Designing a minibinder against a glycine cleavage H protein

A lysine on a loop between two strands, the residue that carries lipoic acid in this family, marks the site on the target, a probable glycine cleavage system H protein. All structures and outcomes here were predicted by computation, and none was tested by experiment.

Target sequence: MSFDIPENLYYTESHEWVDPETGKIGITDYAQDELGDIVFVEFPGVGDHLETDDELGVVESIKAVSDIYAPVSGEVTAVNEALEGEPELLNDDPYGEGWLVELDLDSTDEVESLLTPEEYESQL

Starting binder, 72 residues: SRQRVKIANLLFESLVREYPGQEDIAREYERLDVAANMDRAIGVLERYVREADIPEEQRRIDRRILEKLAAQ

The two are predicted to dock like this:
């Protein structure tokens, strides 16, 4: 088994995850492995409202630059400022300390259209 | 800062390890204390990214990283 895929999260085809209980969003273990060593992260503004599939940020590695998209709609309530000094947390702990943004979700119903862990795993 | 040093080391290692024929950069890197000489390290990296025989897409990525390092 090559990649960790936590059971309590929902996923996108573009390798983002969302925790519906906390509103936190990040990139998957697969995505960080594909990107390699991450060196910079760009965030949205706290207070910005995002729609599903809006760009929420950019992750930049030694070998790639990747736009990150909102899995669900909501207002940005926090960004993970630790990533400004330690972007490697995305590589080391993508589901924990490597979260990107926290949203106040417009509706939890949007989560139902996302990929379950099993569905996400099958598309890798 | 510690982050800047880490990023500079990652760029040096990428240029040296991934692109054979960069022996001049390898020798300069071996002699360089990046933490103590960050401005010189950036200058060396800028020269090699500009002049090295590397793919243009990789050159764009590396240049973007160096621009952000220099701005810090």
């Amino acid at each position: 088994m090559s990649f960790d895929i936590p059971e309590n999260l929902y996923y996108t085809e573009s390798h983002e995850w969302v925790d519906p209980e906390t509103g936190k969003i990040g990139i998957t273990d697969y995505a960080q492995d594909e990107l390699g060593d991450i060196v910079f992260v760009e965030f949205p503004g706290v207070g910005d409202h995002l729609e599903t599939d809006d760009e929420l940020g950019v992750v930049e590695s030694i070998k790639a630059v990747s736009d990150i998209y909102a899995p669900v709609s909501g207002e940005v309530t926090a960004v993970n400022e630790a990533l400004e000094g330690e972007p490697e947390l995305l590589n080391d702990d993508p589901y924990g300390e490597g979260w990107l943004v926290e949203l106040d979700l417009d509706s939890t119903d949007e989560v139902e259209s996302l990929l379950t862990p099993e569905e996400y795993e099958s598309q890798l | 800062s510690r982050q800047r040093v880490k990023i500079a080391n990652l760029l040096f290692e990428s240029l040296v390890r991934e692109y054979p024929g960069q022996e001049d950069i390898a020798r300069e890197y071996e002699r360089l204390d990046v933490a103590a000489n960050m401005d010189r390290a950036i200058g060396v990296l800028e020269r090699y990214v500009r002049e090295a025989d590397i793919p243009e897409e990789q050159r764009r990525i590396d240049r973007r990283i160096l621009e952000k390092l220099a701005a810090q």

The site combined a hydrophobic patch, target V39, F40 and I62, with the acidic residues D37, E42, E60 and E88. The binder met it through helices 1 and 4. Each step mutated the working design, meaning the best binder up to that point.

Step 1. The model suggested that Q3→R/I65→V left affinity for the target lower than before. On helix 1, binder residue 3 still lay against target G85 and P87, but its hydrogen bond moved from the backbone of target E84 to that of V39. On helix 4, the shorter valine kept target V39 and F40 but lost I62. Neither mutation could be blamed alone, and both were dropped.

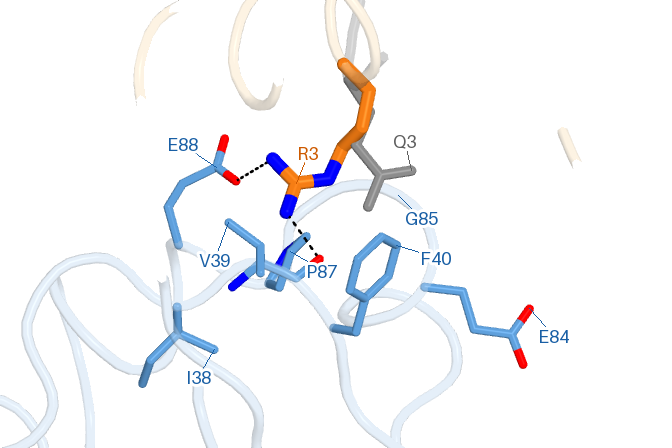
Binder Q3→R, with the old side chain in gray, the new one in orange, and target residues including V39, E84, G85 and P87 in blue. Throughout, dashed lines are the polar contacts of just the one model drawn; only those that persist from model to model count as bonds in the text.

Step 2. L10→D was flagged for a possible large loss of affinity. This helix 1 leucine had rested on target D37 and I62, whereas with aspartate the binder could not be placed reliably. A carboxylate beside an acid and a hydrophobic side chain probably suffered both repulsion and poor solvation. Leucine stayed.

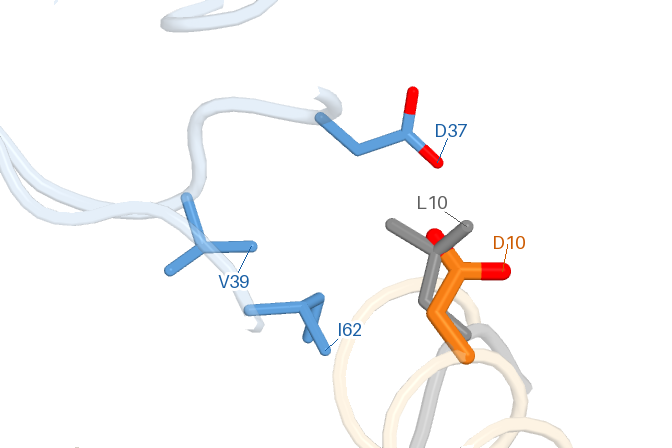
Binder L10→D with target D37, V39 and I62.

Step 3. Consider L10→E: relative to the working design, predicted affinity was lowered. Leucine's packing gave way to a negative charge close to target D37, and neighboring binder L11 lost touch with target I62. Glutamate's extra length may have let it escape the repulsion better than aspartate, but it too was discarded.

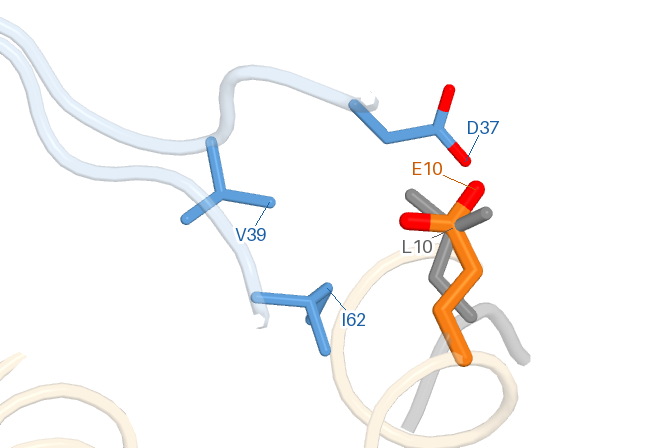
Binder L10→E beside target D37, V39 and I62.

Step 4. There was reason to expect that L10→F made binding much weaker. No dependable bound arrangement emerged, so the ring's contacts could not be compared with leucine's. Hydrophobicity alone was apparently insufficient, perhaps because the space by target D37 and I62 could not take a rigid, bulky ring. The working design kept leucine.

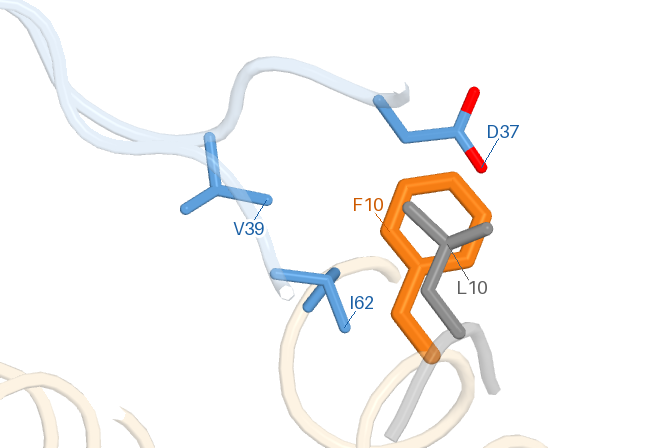
Binder L10→F near target D37, V39 and I62.

Step 5. Our calculations indicated that D62→H strongly favored complex formation. Both aspartate and histidine at this helix 4 position only grazed target I62, while the hydrogen bond from binder Q58 shifted from the backbone of target I62 to that of K63. These contacts hardly explained so large a gain, although removing a negative charge near an acidic target may have helped. D62→H was carried forward.

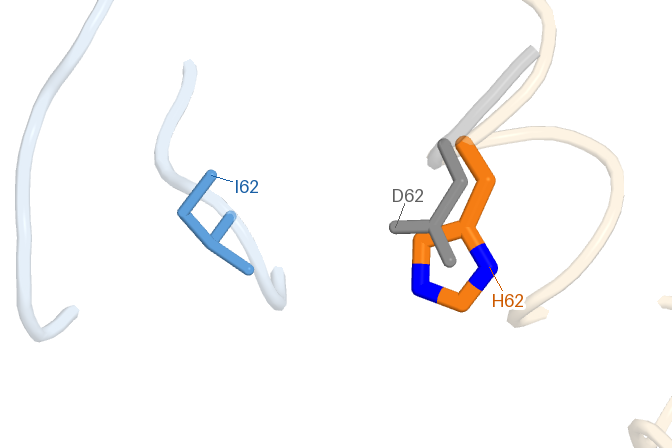
Binder D62→H with target I62.

Step 6. When Q3→L was put into the binder, predicted affinity held. In the current working design, glutamine touched only target P87, and leucine reached both G85 and P87. The added nonpolar contact seemed to count for little at this end of helix 1, and glutamine was retained.

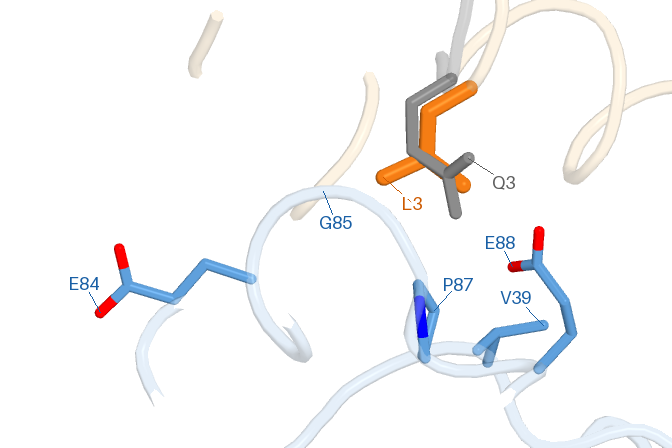
Binder Q3→L with target E84, G85, P87 and E88.

Step 7. The model suggested that K68→L left affinity far lower than before. This helix 4 lysine had lain against target F40 and formed salt bridges with target E42 and E60. Leucine preserved only the F40 contact, and binder I7 and I65 both came away from that ring. A new hydrogen bond from binder H62 to the target backbone did not compensate. Lysine was kept, its likely advantage being a hydrocarbon stem for the ring and a charged tip for the acids.

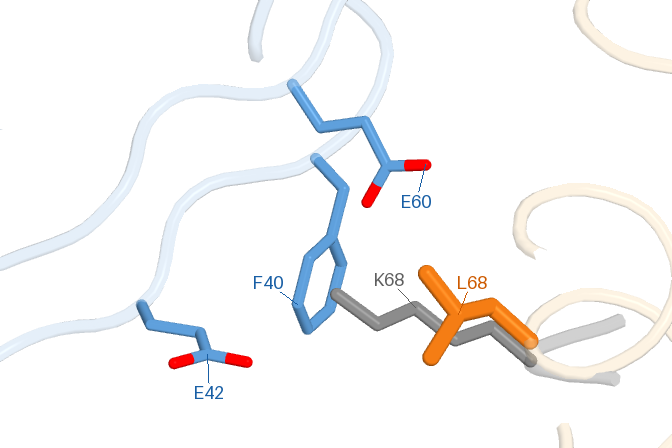
Binder K68→L with target F40, E42 and E60.

Step 8. The flag on L10→N/I65→Q was a possible steep fall in affinity. Between them, the original side chains had covered target D37, V39, F40 and I62; with two amides, the model found no trustworthy placement. Burying polar groups against a largely hydrophobic surface was a plausible cost, though the share of each mutation was unknown. Neither was adopted.

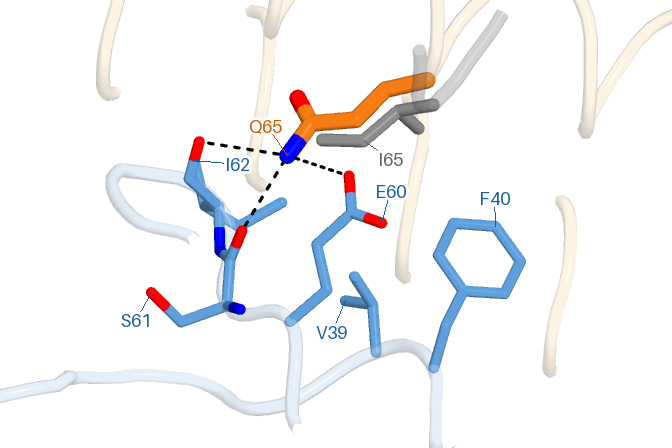
Binder I65→Q with target V39, F40, E60 and I62.

Step 9. Take R64→K: predicted affinity was neither raised nor lowered relative to the working design. From helix 4, arginine had paired with target E42 and E60 and leaned on target V65. Lysine kept only the packing and salt bridge with E60, while binder Q58 switched back to the backbone of target I62. A single charge pair seemed adequate here, but arginine remained.

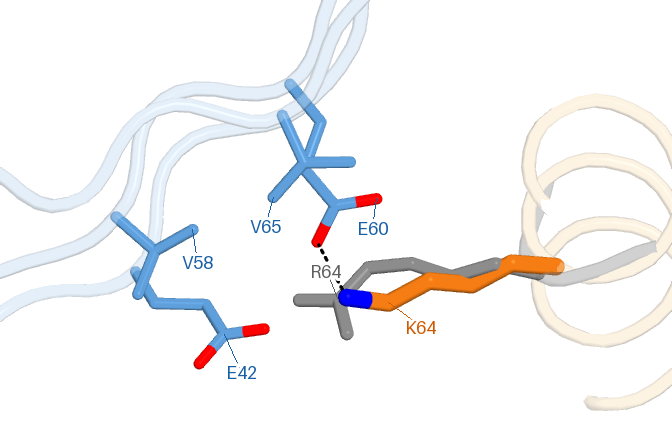
Binder R64→K with target E42, E60 and V65.

Step 10. There was reason to expect that I65→V made binding neither stronger nor weaker. Isoleucine had sat against target V39, F40 and I62, whereas valine merely brushed the surface. A new hydrogen bond from binder H62 to the backbone of target I62 may have offset the looser fit. This cast suspicion on Q3→R in step 1, although the background had since changed. Isoleucine stayed.

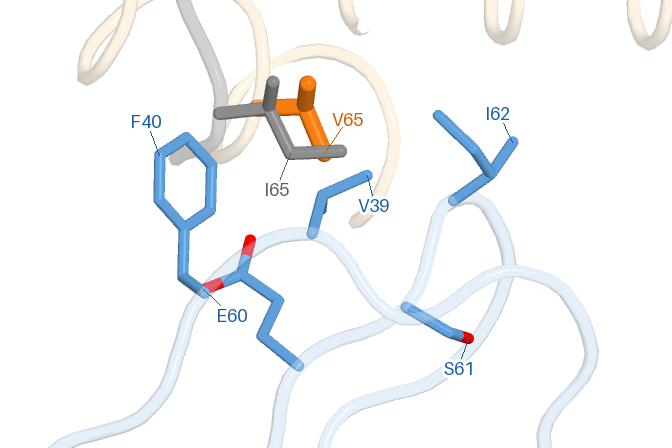
Binder I65→V with target V39, F40, E60 and I62.

Step 11. Our calculations indicated that S14→Y favored complex formation. The small serine on helix 1 had scarcely reached target I62, but tyrosine lay against both I62 and K63. Binder H62 also gained a hydrogen bond to the backbone of target I62. The ring probably helped by covering loop surface beyond serine's reach, and it joined the working design.

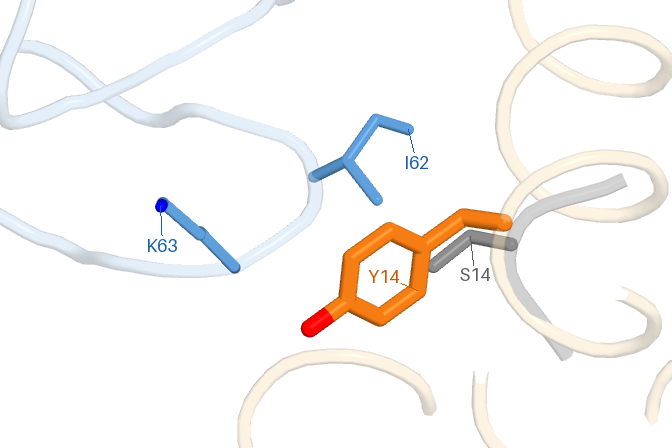
Binder S14→Y with target I62 and K63.

Step 12. When I61→D went into the binder, predicted affinity fell sharply. This helix 4 isoleucine had pressed against target K63 and A64. Aspartate touched target V65 instead, and binder Q58 lost its hydrogen bond to the backbone of target K63. No salt bridge formed with that lysine, suggesting that it served here mainly as a surface for nonpolar packing. The mutation was rejected.

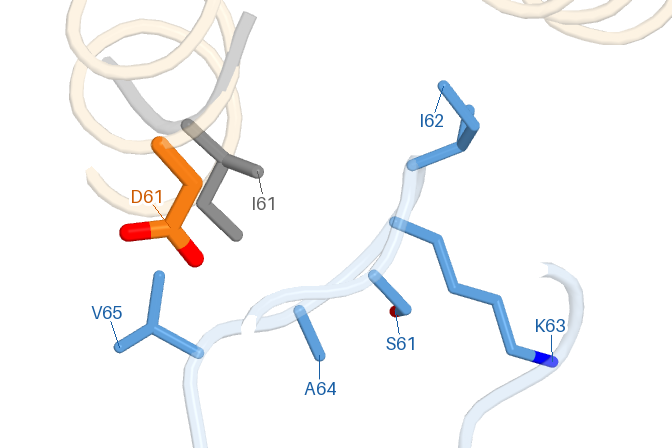
Binder I61→D with target K63, A64 and V65.

Step 13. The model suggested that K6→R/I7→T left affinity higher than before. Arginine kept lysine's salt bridge to target E88, added packing against it, and donated a hydrogen bond to the backbone of target I38. Threonine preserved isoleucine's contacts with target V39 and F40. Nearby on helix 1, binder R2 engaged target E88 and the G85 backbone, while binder Q3 bonded to the backbone of target V39. This wider polar network plausibly explained the gain, though neither mutation was tested alone. Both were carried forward.

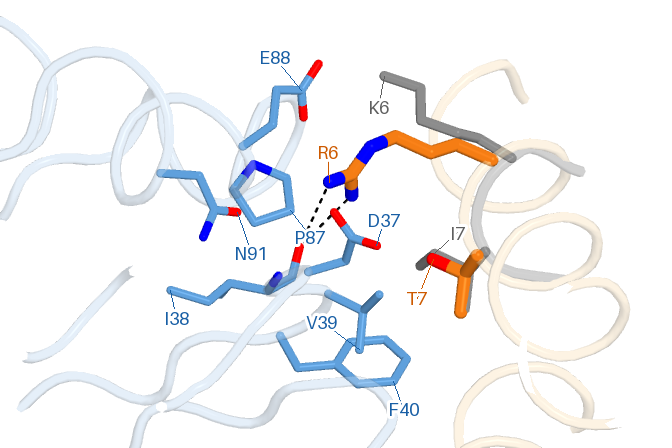
Binder K6→R/I7→T with target I38, V39, F40 and E88.

Step 14. T7→M drew a flag for possible affinity loss. Threonine had touched target V39 and F40, but methionine kept only V39. Binder I65 also slipped off target F40, and binder K68 lost its packing against target E60. A long, unbranched side chain may have disturbed a junction that accommodated the β-branched isoleucine and threonine. Threonine was retained.

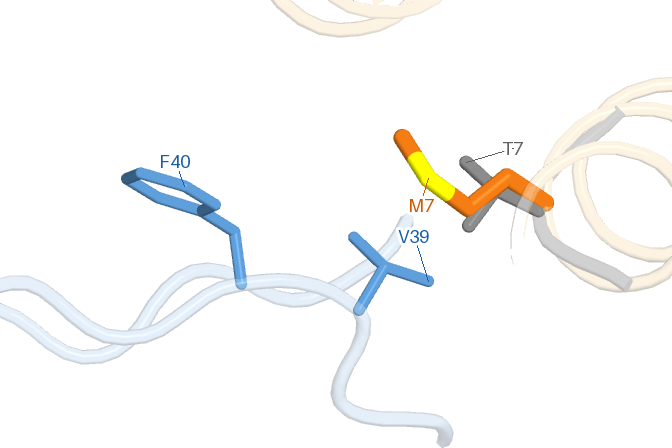
Binder T7→M with target V39 and F40.

Step 15. Consider L10→V: computed affinity stayed about level with that of the working design. Valine kept the contact with target D37 but not I62, and binder I61 lost touch with target A64. Reaching target I62 from position 10 therefore seemed dispensable in this background, where a modest aliphatic side chain sufficed. Leucine remained.

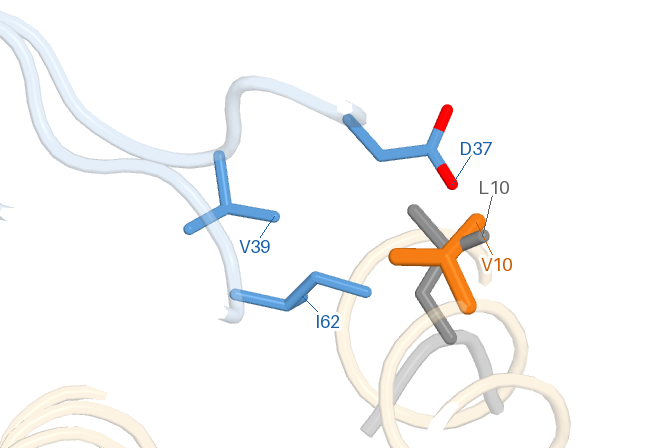
Binder L10→V with target D37, V39 and I62.

Step 16. There was reason to expect that R6→K/R60→E made binding weaker. Lysine retained only the salt bridge to target E88, and the polar contacts that binder R2 and Q3 had gained in step 13 disappeared. Binder residue 60, on helix 4, made no lasting target contact in either form. The contacts pointed toward position 6, but added negative charge near an acidic target could also have contributed. Both mutations were dropped.

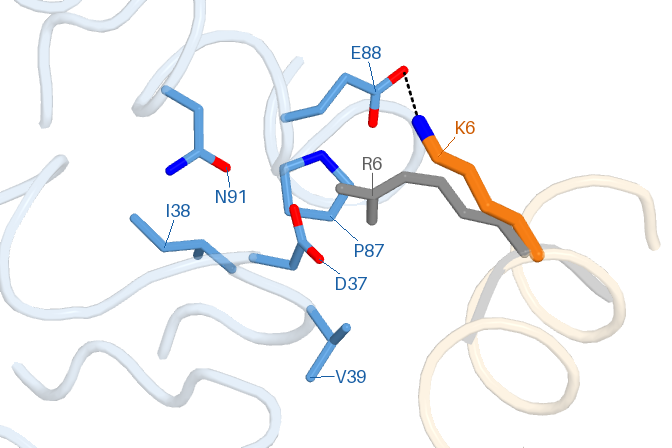
Binder R6→K with target I38, V39 and E88.

The best design overall emerged from step 13 and carried K6→R/I7→T/S14→Y/D62→H. It was predicted to bind far better than the starting binder, with a confidently modelled interface.

Final binder: SRQRVRTANLLFEYLVREYPGQEDIAREYERLDVAANMDRAIGVLERYVREADIPEEQRRIHRRILEKLAAQ

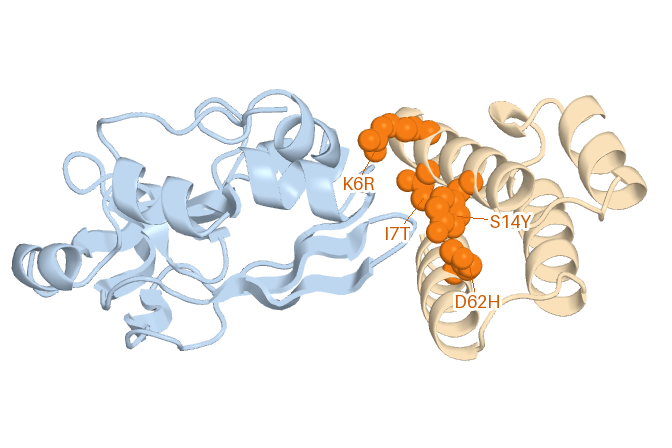
The whole final complex, with the target in pale blue, the binder in pale orange, and the side chains that differ from the start as orange spheres.

The predictions favored a binder with a closely fitted, mostly nonpolar center. Against target V39, F40 and I62, this meant β-branched residues at binder positions 7 and 65, with leucine or valine at position 10 beside target D37. Around the target's K63 loop, they favored tyrosine at binder position 14, isoleucine at 61 and histidine at 62, with binder Q58 and H62 bonding to the loop's backbone.

At the acidic edges, the predictions favored long, positively charged side chains. Binder position 68 suited lysine, which spanned target F40, E42 and E60, and binder position 64 accepted arginine or lysine. Arginine at binder position 6, in company with T7, engaged target E88 and the I38 backbone. They disfavored acids at binder positions 10, 61 and 62, phenylalanine at 10, methionine at 7, amides at 10 and 65 together, and the exchange of the charged K68 for leucine.